The target is an NAD(P)H-hydrate epimerase from Oscillospiraceae, or possibly one domain of it. Its binding site consists of an exposed β-strand edge and the neighbouring loops and helices, and the binder is a 63-residue miniprotein. All structures and binding outcomes here come from computation, not measurement.

Target sequence: MKLASAAQMKELDRQAIEERGIPSIELMERAASGIAETVAGLLPRRSGKCRTAVLCGAGNNGGDGIAAARLLHLRGIRVRAFLAGSYEKLTPDALEMTRRLSECGVELEPFDPDSADQRAWVLGADVCVDALFGVGLSRDIAPESPYAPAVDWMNESRGTVVAADIASGVAADSGRVLGRAVRADRTVTFSLA

Starting binder sequence: MRERRRFPIIVIGATSEEAEARFLELLAAYKPVYGLADGDYRVTAKAIDTDNIRTIEYTVEEV

Backbone model:
Amino acid sequence: MKLASAAQMKELDRQAIEERGIPSIELMERAASGIAETVAGLLPRRSGKCRTAVLCGAGNNGGDGIAAARLLHLRGIRVRAFLAGSYEKLTPDALEMTRRLSECGVELEPFDPDSADQRAWVLGADVCVDALFGVGLSRDIAPESPYAPAVDWMNESRGTVVAADIASGVAADSGRVLGRAVRADRTVTFSLA
Amino acid sequence: MRERRRFPIIVIGATSEEAEARFLELLAAYKPVYGLADGDYRVTAKAIDTDNIRTIEYTVEEV
Repeated sequence: MKLASAAQMKELDRQAIEERGIPSIELMERAASGIAETVAGLLPRRSGKCRTAVLCGAGNNGGDGIAAARLLHLRGIRVRAFLAGSYEKLTPDALEMTRRLSECGVELEPFDPDSADQRAWVLGADVCVDALFGVGLSRDIAPESPYAPAVDWMNESRGTVVAADIASGVAADSGRVLGRAVRADRTVTFSLA
Repeated sequence: MRERRRFPIIVIGATSEEAEARFLELLAAYKPVYGLADGDYRVTAKAIDTDNIRTIEYTVEEV
């Protein structure tokens, strides 16, 4: 027997709306806007002295962070964005957001765990954005990987930590710590499956 | 005196039903990581307009 309840029809309508042809880059811009709004809300009204550090992986979670760094910069907030990964592995959307960031005068810096300058910025930031990994992470963050010091610096920072999607290193399906994990104070995530 | 832990989970999405599902998924993942036991926290929710996209802020706060 096949039945279509009112709830099933409502769910079908919802799915159709969410599956409309919204370009992936536009979805990334919306995600980045939510992250930027969250960060701006944590800062005082005169935020021009405040520092934000954005730590990005090469995937689309990193793309959200790269786009958020642009939006923060355009608001007059001091921001540095760091890539903990290979530039050649940026996804198409993350690469486009890197181009837009450069156009507004901010460069995506290669993360260097030996840089005292980068460390001072991250540890002294008022807000850190964790854009290393989203819900797709399934492997442990190995201690020898470049991601390990990125996680550690955010956890050592004096600032508030905002995670994009989920705190990096938390397994979404189990809550297990994947080697190490960011301790996020806030999480900005997206309801689109 | 220890500060009560408070961690907002902000969900950006087109429907309230999907936002609640995402929130519950993340809360379940965060419980073991942050040592949250059932009954040791409360959840409140508020809607926030952001660029014509409904945003729901779920606040998880230790009691």

In the starting model, the binder's first strand pairs through Pro8, Ile10 and Ile12 with the backbone of target Thr187, Thr189 and Ser191. The binder's helix lies alongside, placing Tyr30 against target Ile166, Ala167 and Val170. Each variant is made from the best design so far, called the template, and compared with it.

## Variant 1: E25R

Glu25, on the binder's helix, only grazes target Ala172. Set against the template, E25R is predicted to bind better. Arg25 forms a salt bridge with target Asp173, so the gain probably comes from facing an acidic loop with a positive charge instead of a negative one. The change is carried forward.

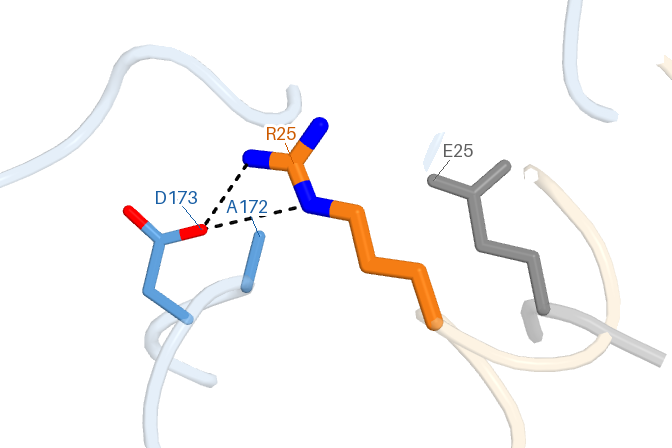
E25R near target Ala172 and Asp173, with the old side chain gray, the new one orange and target residues blue. Throughout, dashed lines are the polar contacts of just the one model drawn; the discussion ignores those that don't recur across predictions.

## Variant 2: P8M+V33A

Strand residue Pro8 rests on target Arg186 and pairs with Thr187, while helix residue Val33 contacts target Val170 and Gly175. With P8M+V33A, predicted engagement with the target likely intensifies.

Met8 adds a backbone hydrogen bond to target Asp185, and Ala33 adds one to Gly175. The binder shifts, losing salt bridges from its Arg22 and Arg54 to target Asp165 and Asp13, respectively. Replacing proline supplies an amide hydrogen for strand pairing, and the smaller alanine may let the helix sit closer, but their contributions cannot be separated. Both enter the template.

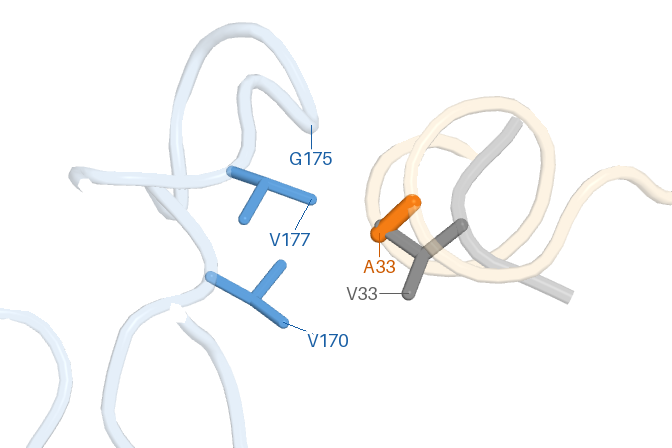
V33A with target Val170, Gly175 and Val177.

## Variant 3: R4E+F7H

Arg4, in the binder's N-terminal loop, has no stable partner, and strand residue Phe7 lies against target Asp185. The computed verdict on R4E+F7H is greatly reduced binding. Glu4 remains unengaged, while His7 touches target Ala184 and Asp185 and hydrogen-bonds to Thr187 and the Ala184 backbone. These added contacts do not explain the loss, and the pair is discarded.

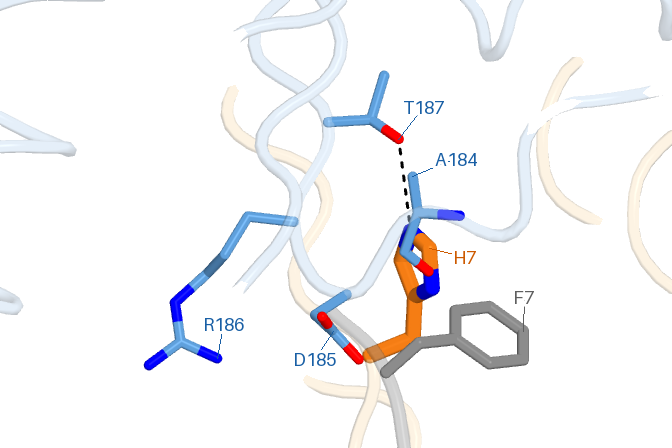
F7H with target Ala184, Asp185, Arg186 and Thr187.

## Variant 4: L26Y

Helix residue Leu26 sits against target Ile166 and Thr189. L26Y leaves predicted affinity about the same. Tyr26 keeps both contacts, reaches target Asp165 and Thr187, and hydrogen-bonds to Asp165 and Thr189. The cost of burying a hydroxyl may offset those bonds. The template keeps leucine.

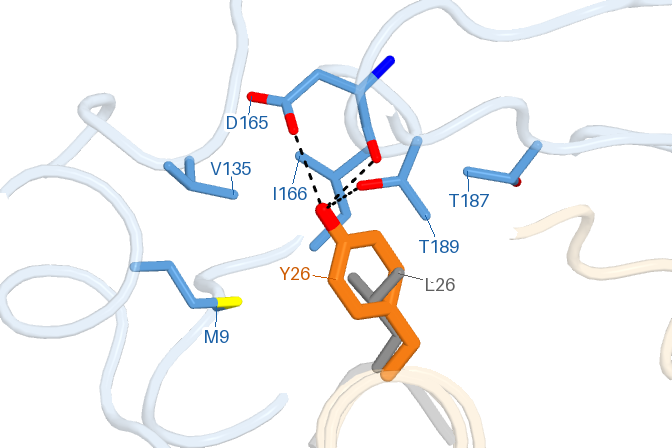
L26Y among target residues including Asp165, Ile166, Thr187 and Thr189.

## Variant 5: F7L+I9D

On the binder's first strand, Phe7 contacts target Asp185 and Ile9 brushes Thr187. The F7L+I9D binder is expected to bind far less avidly than the template.

Leu7 has no lasting contact. Asp9 forms a salt bridge with target Arg186 and takes over Met8's backbone bonds, while binder Val11 now pairs with target Thr187 and Thr189. The strand has slipped by one residue, which plausibly costs more than the salt bridge returns. Neither change is kept.

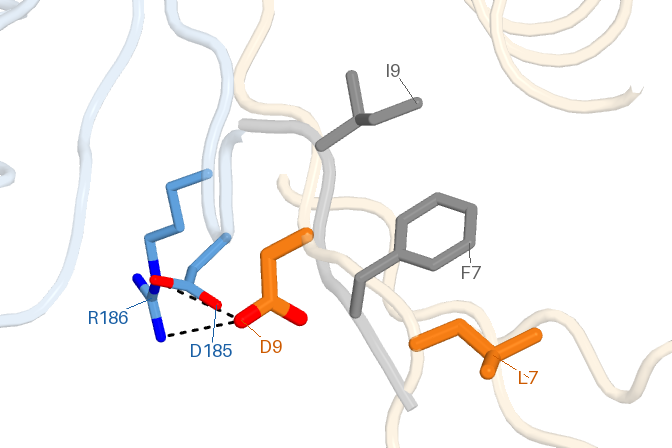
F7L+I9D near target Asp185 and Arg186, with the old binder overlaid on the new pose.

## Variant 6: M8T

Binder Met8 pairs with the backbone of target Asp185 and Thr187 and leans on Arg186. Compared with the template, M8T is judged equivalent in modelled binding. Thr8 preserves all these contacts, and binder Ile10 picks up target Thr38. Position 8 thus seems to act mainly through its backbone. Methionine stays.

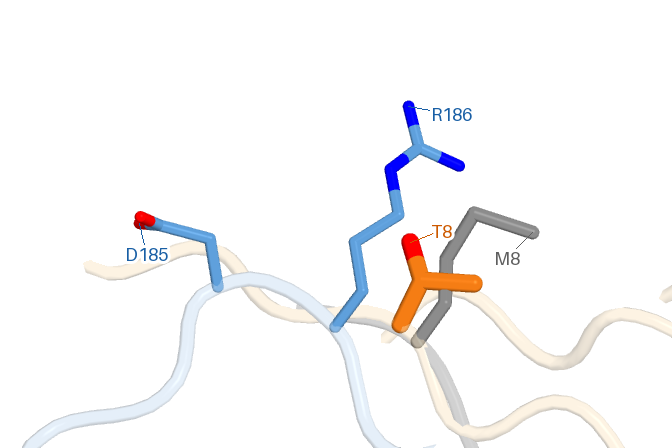
M8T beside target Asp185 and Arg186.

## Variant 7: F7Y+A33V

Binder Phe7 rests on target Asp185, while Ala33 touches target Val170 and bonds to the Gly175 backbone. With F7Y+A33V, modelled engagement likely fades.

Tyr7 only skims target Ala184 and Asp185. Val33 reaches target Val177 and Arg183 but lacks the Gly175 bond, and the binder shifts and loses its Arg25 salt bridge. Extra bulk at either position could be responsible. The template is unchanged.

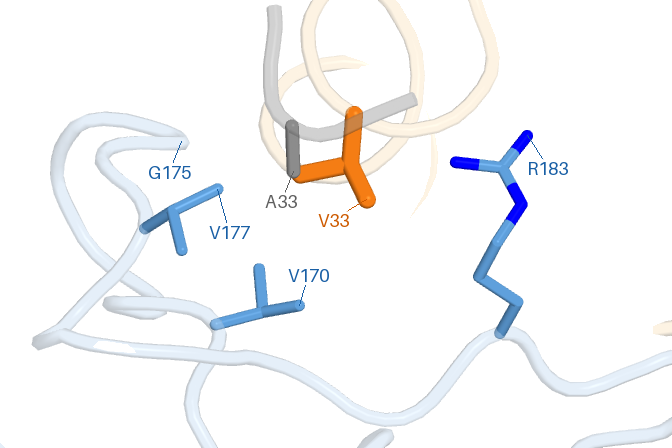
A33V with target Val170, Gly175, Val177 and Arg183.

## Variant 8: A33G

This change removes the methyl group of binder Ala33, the residue that meets target Val170 and Gly175. The predicted verdict on A33G is reduced binding. Gly33 holds no persistent contact, binder Arg25 loses its salt bridge, and binder Tyr34 loses its bond to target Val182. Alanine probably both fills a small space and steadies the helix, and it is retained.

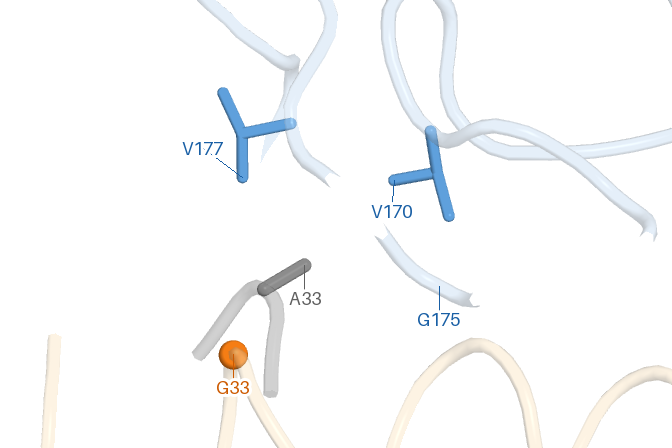
A33G with target Val170, Gly175 and Val177.

## Variant 9: R6Q

Strand residue Arg6 lies near another positive charge, target Arg186. R6Q has essentially no effect on computed affinity. Gln6 removes the like-charge pairing but finds no partner, suggesting that any repulsion is mild, perhaps screened by solvent. Arginine remains.

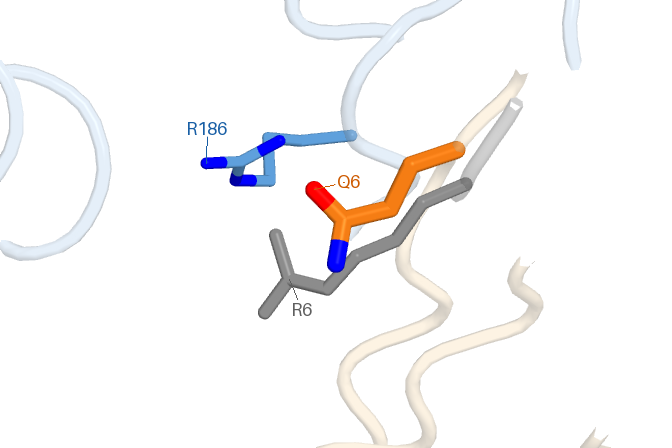
R6Q near target Arg186.

## Variant 10: A33G+Y34M

Binder Ala33 contacts target Val170 and Gly175. Its helix neighbour Tyr34 lies against target Arg183 and hydrogen-bonds to the backbone of Val182 and Ala184. The A33G+Y34M binder is expected to bind less avidly than the template.

Gly33 keeps the Gly175 bond here but loses Val170, while Met34 touches Arg183 and Ala184 without hydrogen bonding. Glycine alone is already unfavorable, so the cost of losing the tyrosine is uncertain. Both changes are dropped.

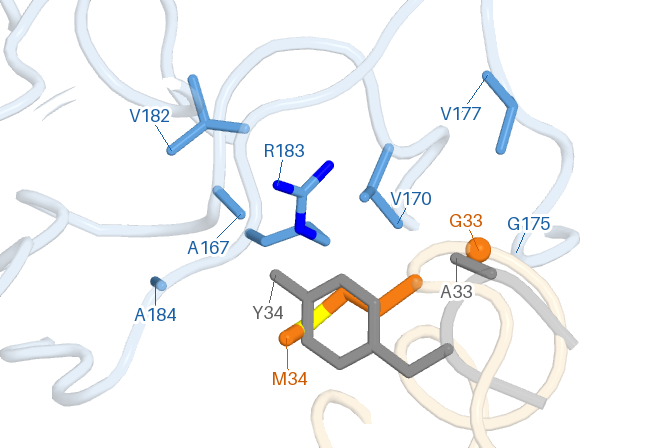
A33G+Y34M among target residues including Val170, Gly175, Val182, Arg183 and Ala184.

## Variant 11: Y30W+Y34N

Helix residue Tyr30 nestles among target Ile166, Ala167, Val170 and Thr187, hydrogen-bonding to Thr187 and the Ala167 backbone. Binder Tyr34 holds the target loop from Val182 to Ala184. Against the template, Y30W+Y34N is predicted to bind far worse.

Trp30 merely brushes target Ala184, and Asn34 scarcely reaches Arg183. Tryptophan may be too large for the niche and asparagine too short for the loop. New contacts elsewhere, from binder Phe7, Ile10 and Glu20, evidently do not compensate, and both tyrosines stay.

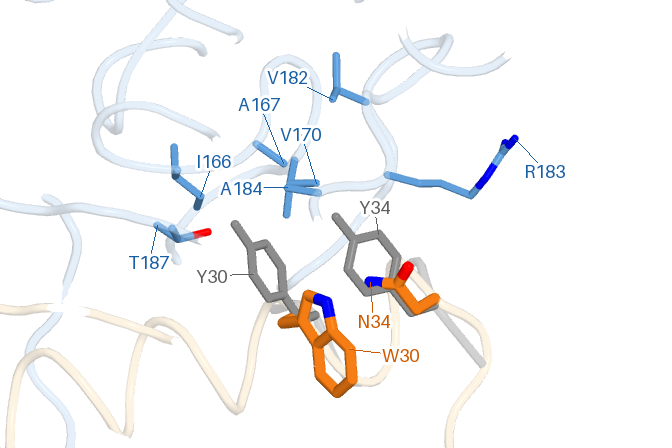
Y30W+Y34N among target residues including Ile166, Val170, Arg183, Ala184 and Thr187.

## Variant 12: V11I

Strand residue Val11 touches target Thr189. With V11I, predicted engagement likely remains steady. Ile11 makes the same contact, so its extra carbon appears to add little. Binder Leu24 and Arg25 gain contacts near the target's N-terminus, while Leu26 loses target Thr189. The change is not adopted.

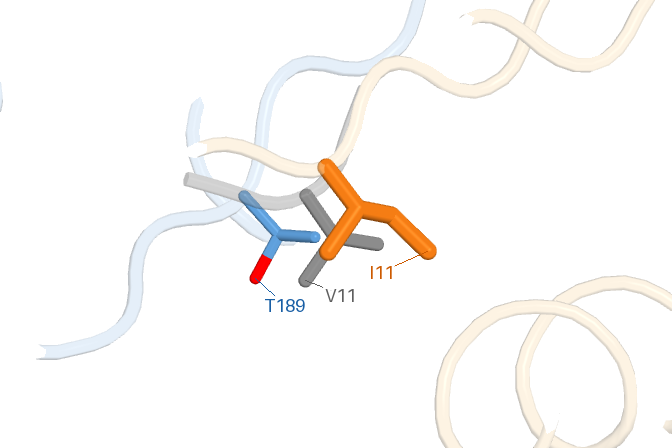
V11I beside target Thr189.

## Variant 13: R6M+Y30H

Binder Arg6 sits near target Arg186, and Tyr30 fills the niche between target Ile166, Ala167, Val170 and Thr187. The computed verdict on R6M+Y30H is weaker binding.

Met6 is unengaged. His30 preserves the tyrosine's hydrogen bonds but no longer reaches Val170. Because position 6 tolerates glutamine, the smaller ring is the likelier cause, although this variant does not isolate it. The template stands.

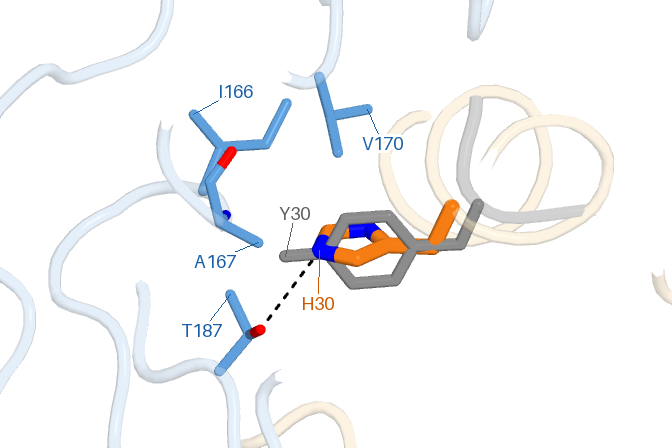
Y30H with target Ile166, Ala167, Val170 and Thr187.

## Variant 14: R4M+S16D

Neither Arg4 in the binder's N-terminal loop nor Ser16 in its helix contacts the target consistently. R4M+S16D boosts predicted affinity.

Met4 settles against target Arg183 and Ala184, while Asp16 stays unengaged. Binder Arg2, Leu24 and Arg25 gain contacts with target Arg183, Leu3 and Ala4, respectively. A flexible nonpolar side chain may suit the aliphatic stem of Arg183, and aspartate may stabilize the start of the helix. Neither is tested alone, and both enter the template.

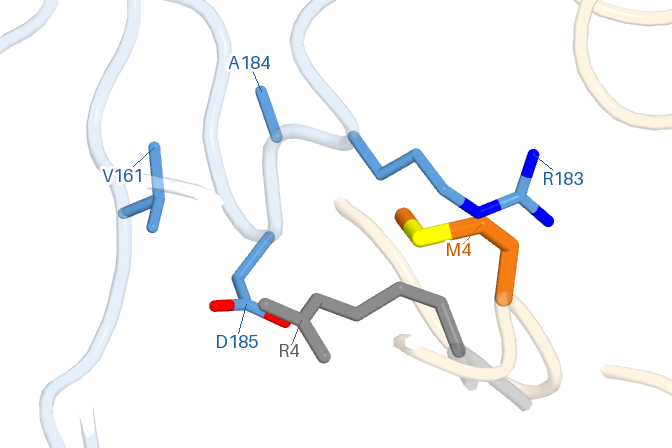
R4M with target Val161, Arg183, Ala184 and Asp185.

## Variant 15: R5K+P32I

Binder loop residue Arg5 has no regular partner, and helix residue Pro32 rests on target Gly175. The R5K+P32I binder is expected to bind about as avidly as the template. Lys5 stays free and Ile32 still meets Gly175. Binder Arg22 regains packing against target Thr189, perhaps balancing the loss of the Arg25 salt bridge and of Ala29's contact with target Ala172. Neither change is kept.

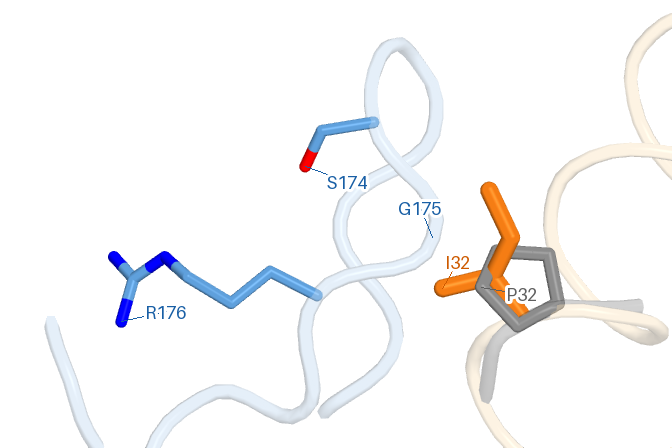
P32I with target Ser174, Gly175 and Arg176.

## Variant 16: P32I

Here binder Pro32, which touches target Gly175, is replaced on its own. Compared with the template, P32I is judged equivalent in predicted binding. The Gly175 contact persists and the same exchanges recur, with Arg25 also losing a hydrogen bond to the target Ala172 backbone. The larger side chain apparently finds nothing more to grip, and proline stays.

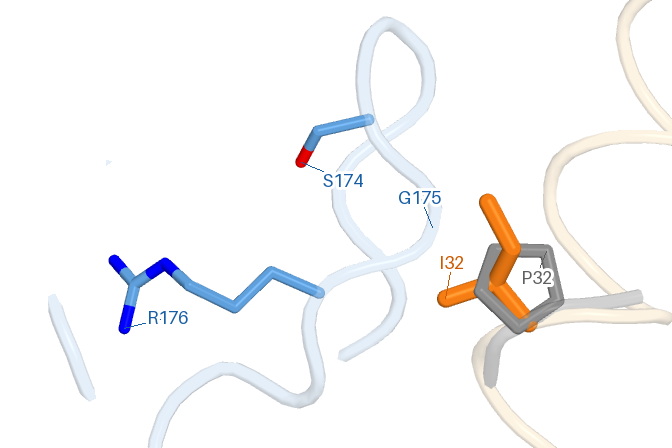
P32I beside target Ser174, Gly175 and Arg176.

## Variant 17: E3D+M8T

Binder loop residue Glu3 makes no sustained contact, while Met8 pairs with target Asp185 and Thr187 and leans on Arg186. With E3D+M8T, modelled engagement likely holds steady. Asp3 is also unengaged, and Thr8 keeps the backbone bonds without the Arg186 packing, again suggesting that strand pairing matters most here. The template is retained.

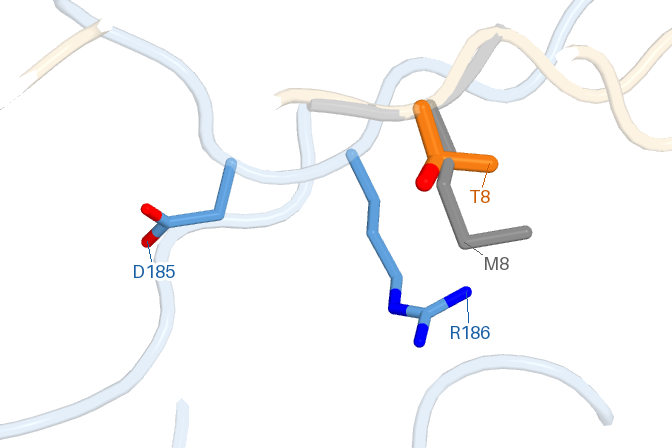
M8T with target Asp185 and Arg186.

## The final design and the target's preferences

The best design is variant 14, which carries R4M+P8M+S16D+E25R+V33A. It is predicted to bind far better than the start, and its interface is modelled with confidence.

Final binder sequence: MREMRRFMIIVIGATDEEAEARFLRLLAAYKPAYGLADGDYRVTAKAIDTDNIRTIEYTVEEV

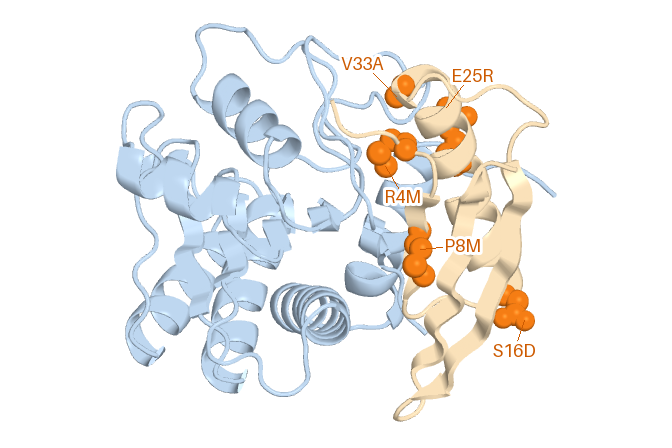
The final complex, with the target pale blue, the binder pale orange and side chains that differ from the start as orange spheres.

The predictions favor a binder strand that pairs in register with target Asp185 to Ser191 through positions 8, 10 and 12. Position 8 appears to need a free backbone amide, with methionine and threonine serving alike, while Ile10 and Ile12 cover target Val188 and Phe190.

On the helix, they favor arginine at 25 facing target Asp173, and alanine at 33 against Val170 and Gly175. Tyrosines at 30 and 34 combine ring packing with hydrogen bonds to the target's loops. Methionine at 4, beside target Arg183 and Ala184, is favored together with aspartate at 16. The changes tried at 11, 26 and 32, and glutamine at 6, bring no predicted gain, even where contacts are added.

The predictions argue against glycine at 33. On the less direct evidence of paired changes, they also disfavor valine at 33, aspartate at 9 with its accompanying strand slip, and replacement of Phe7, Tyr30 or Tyr34.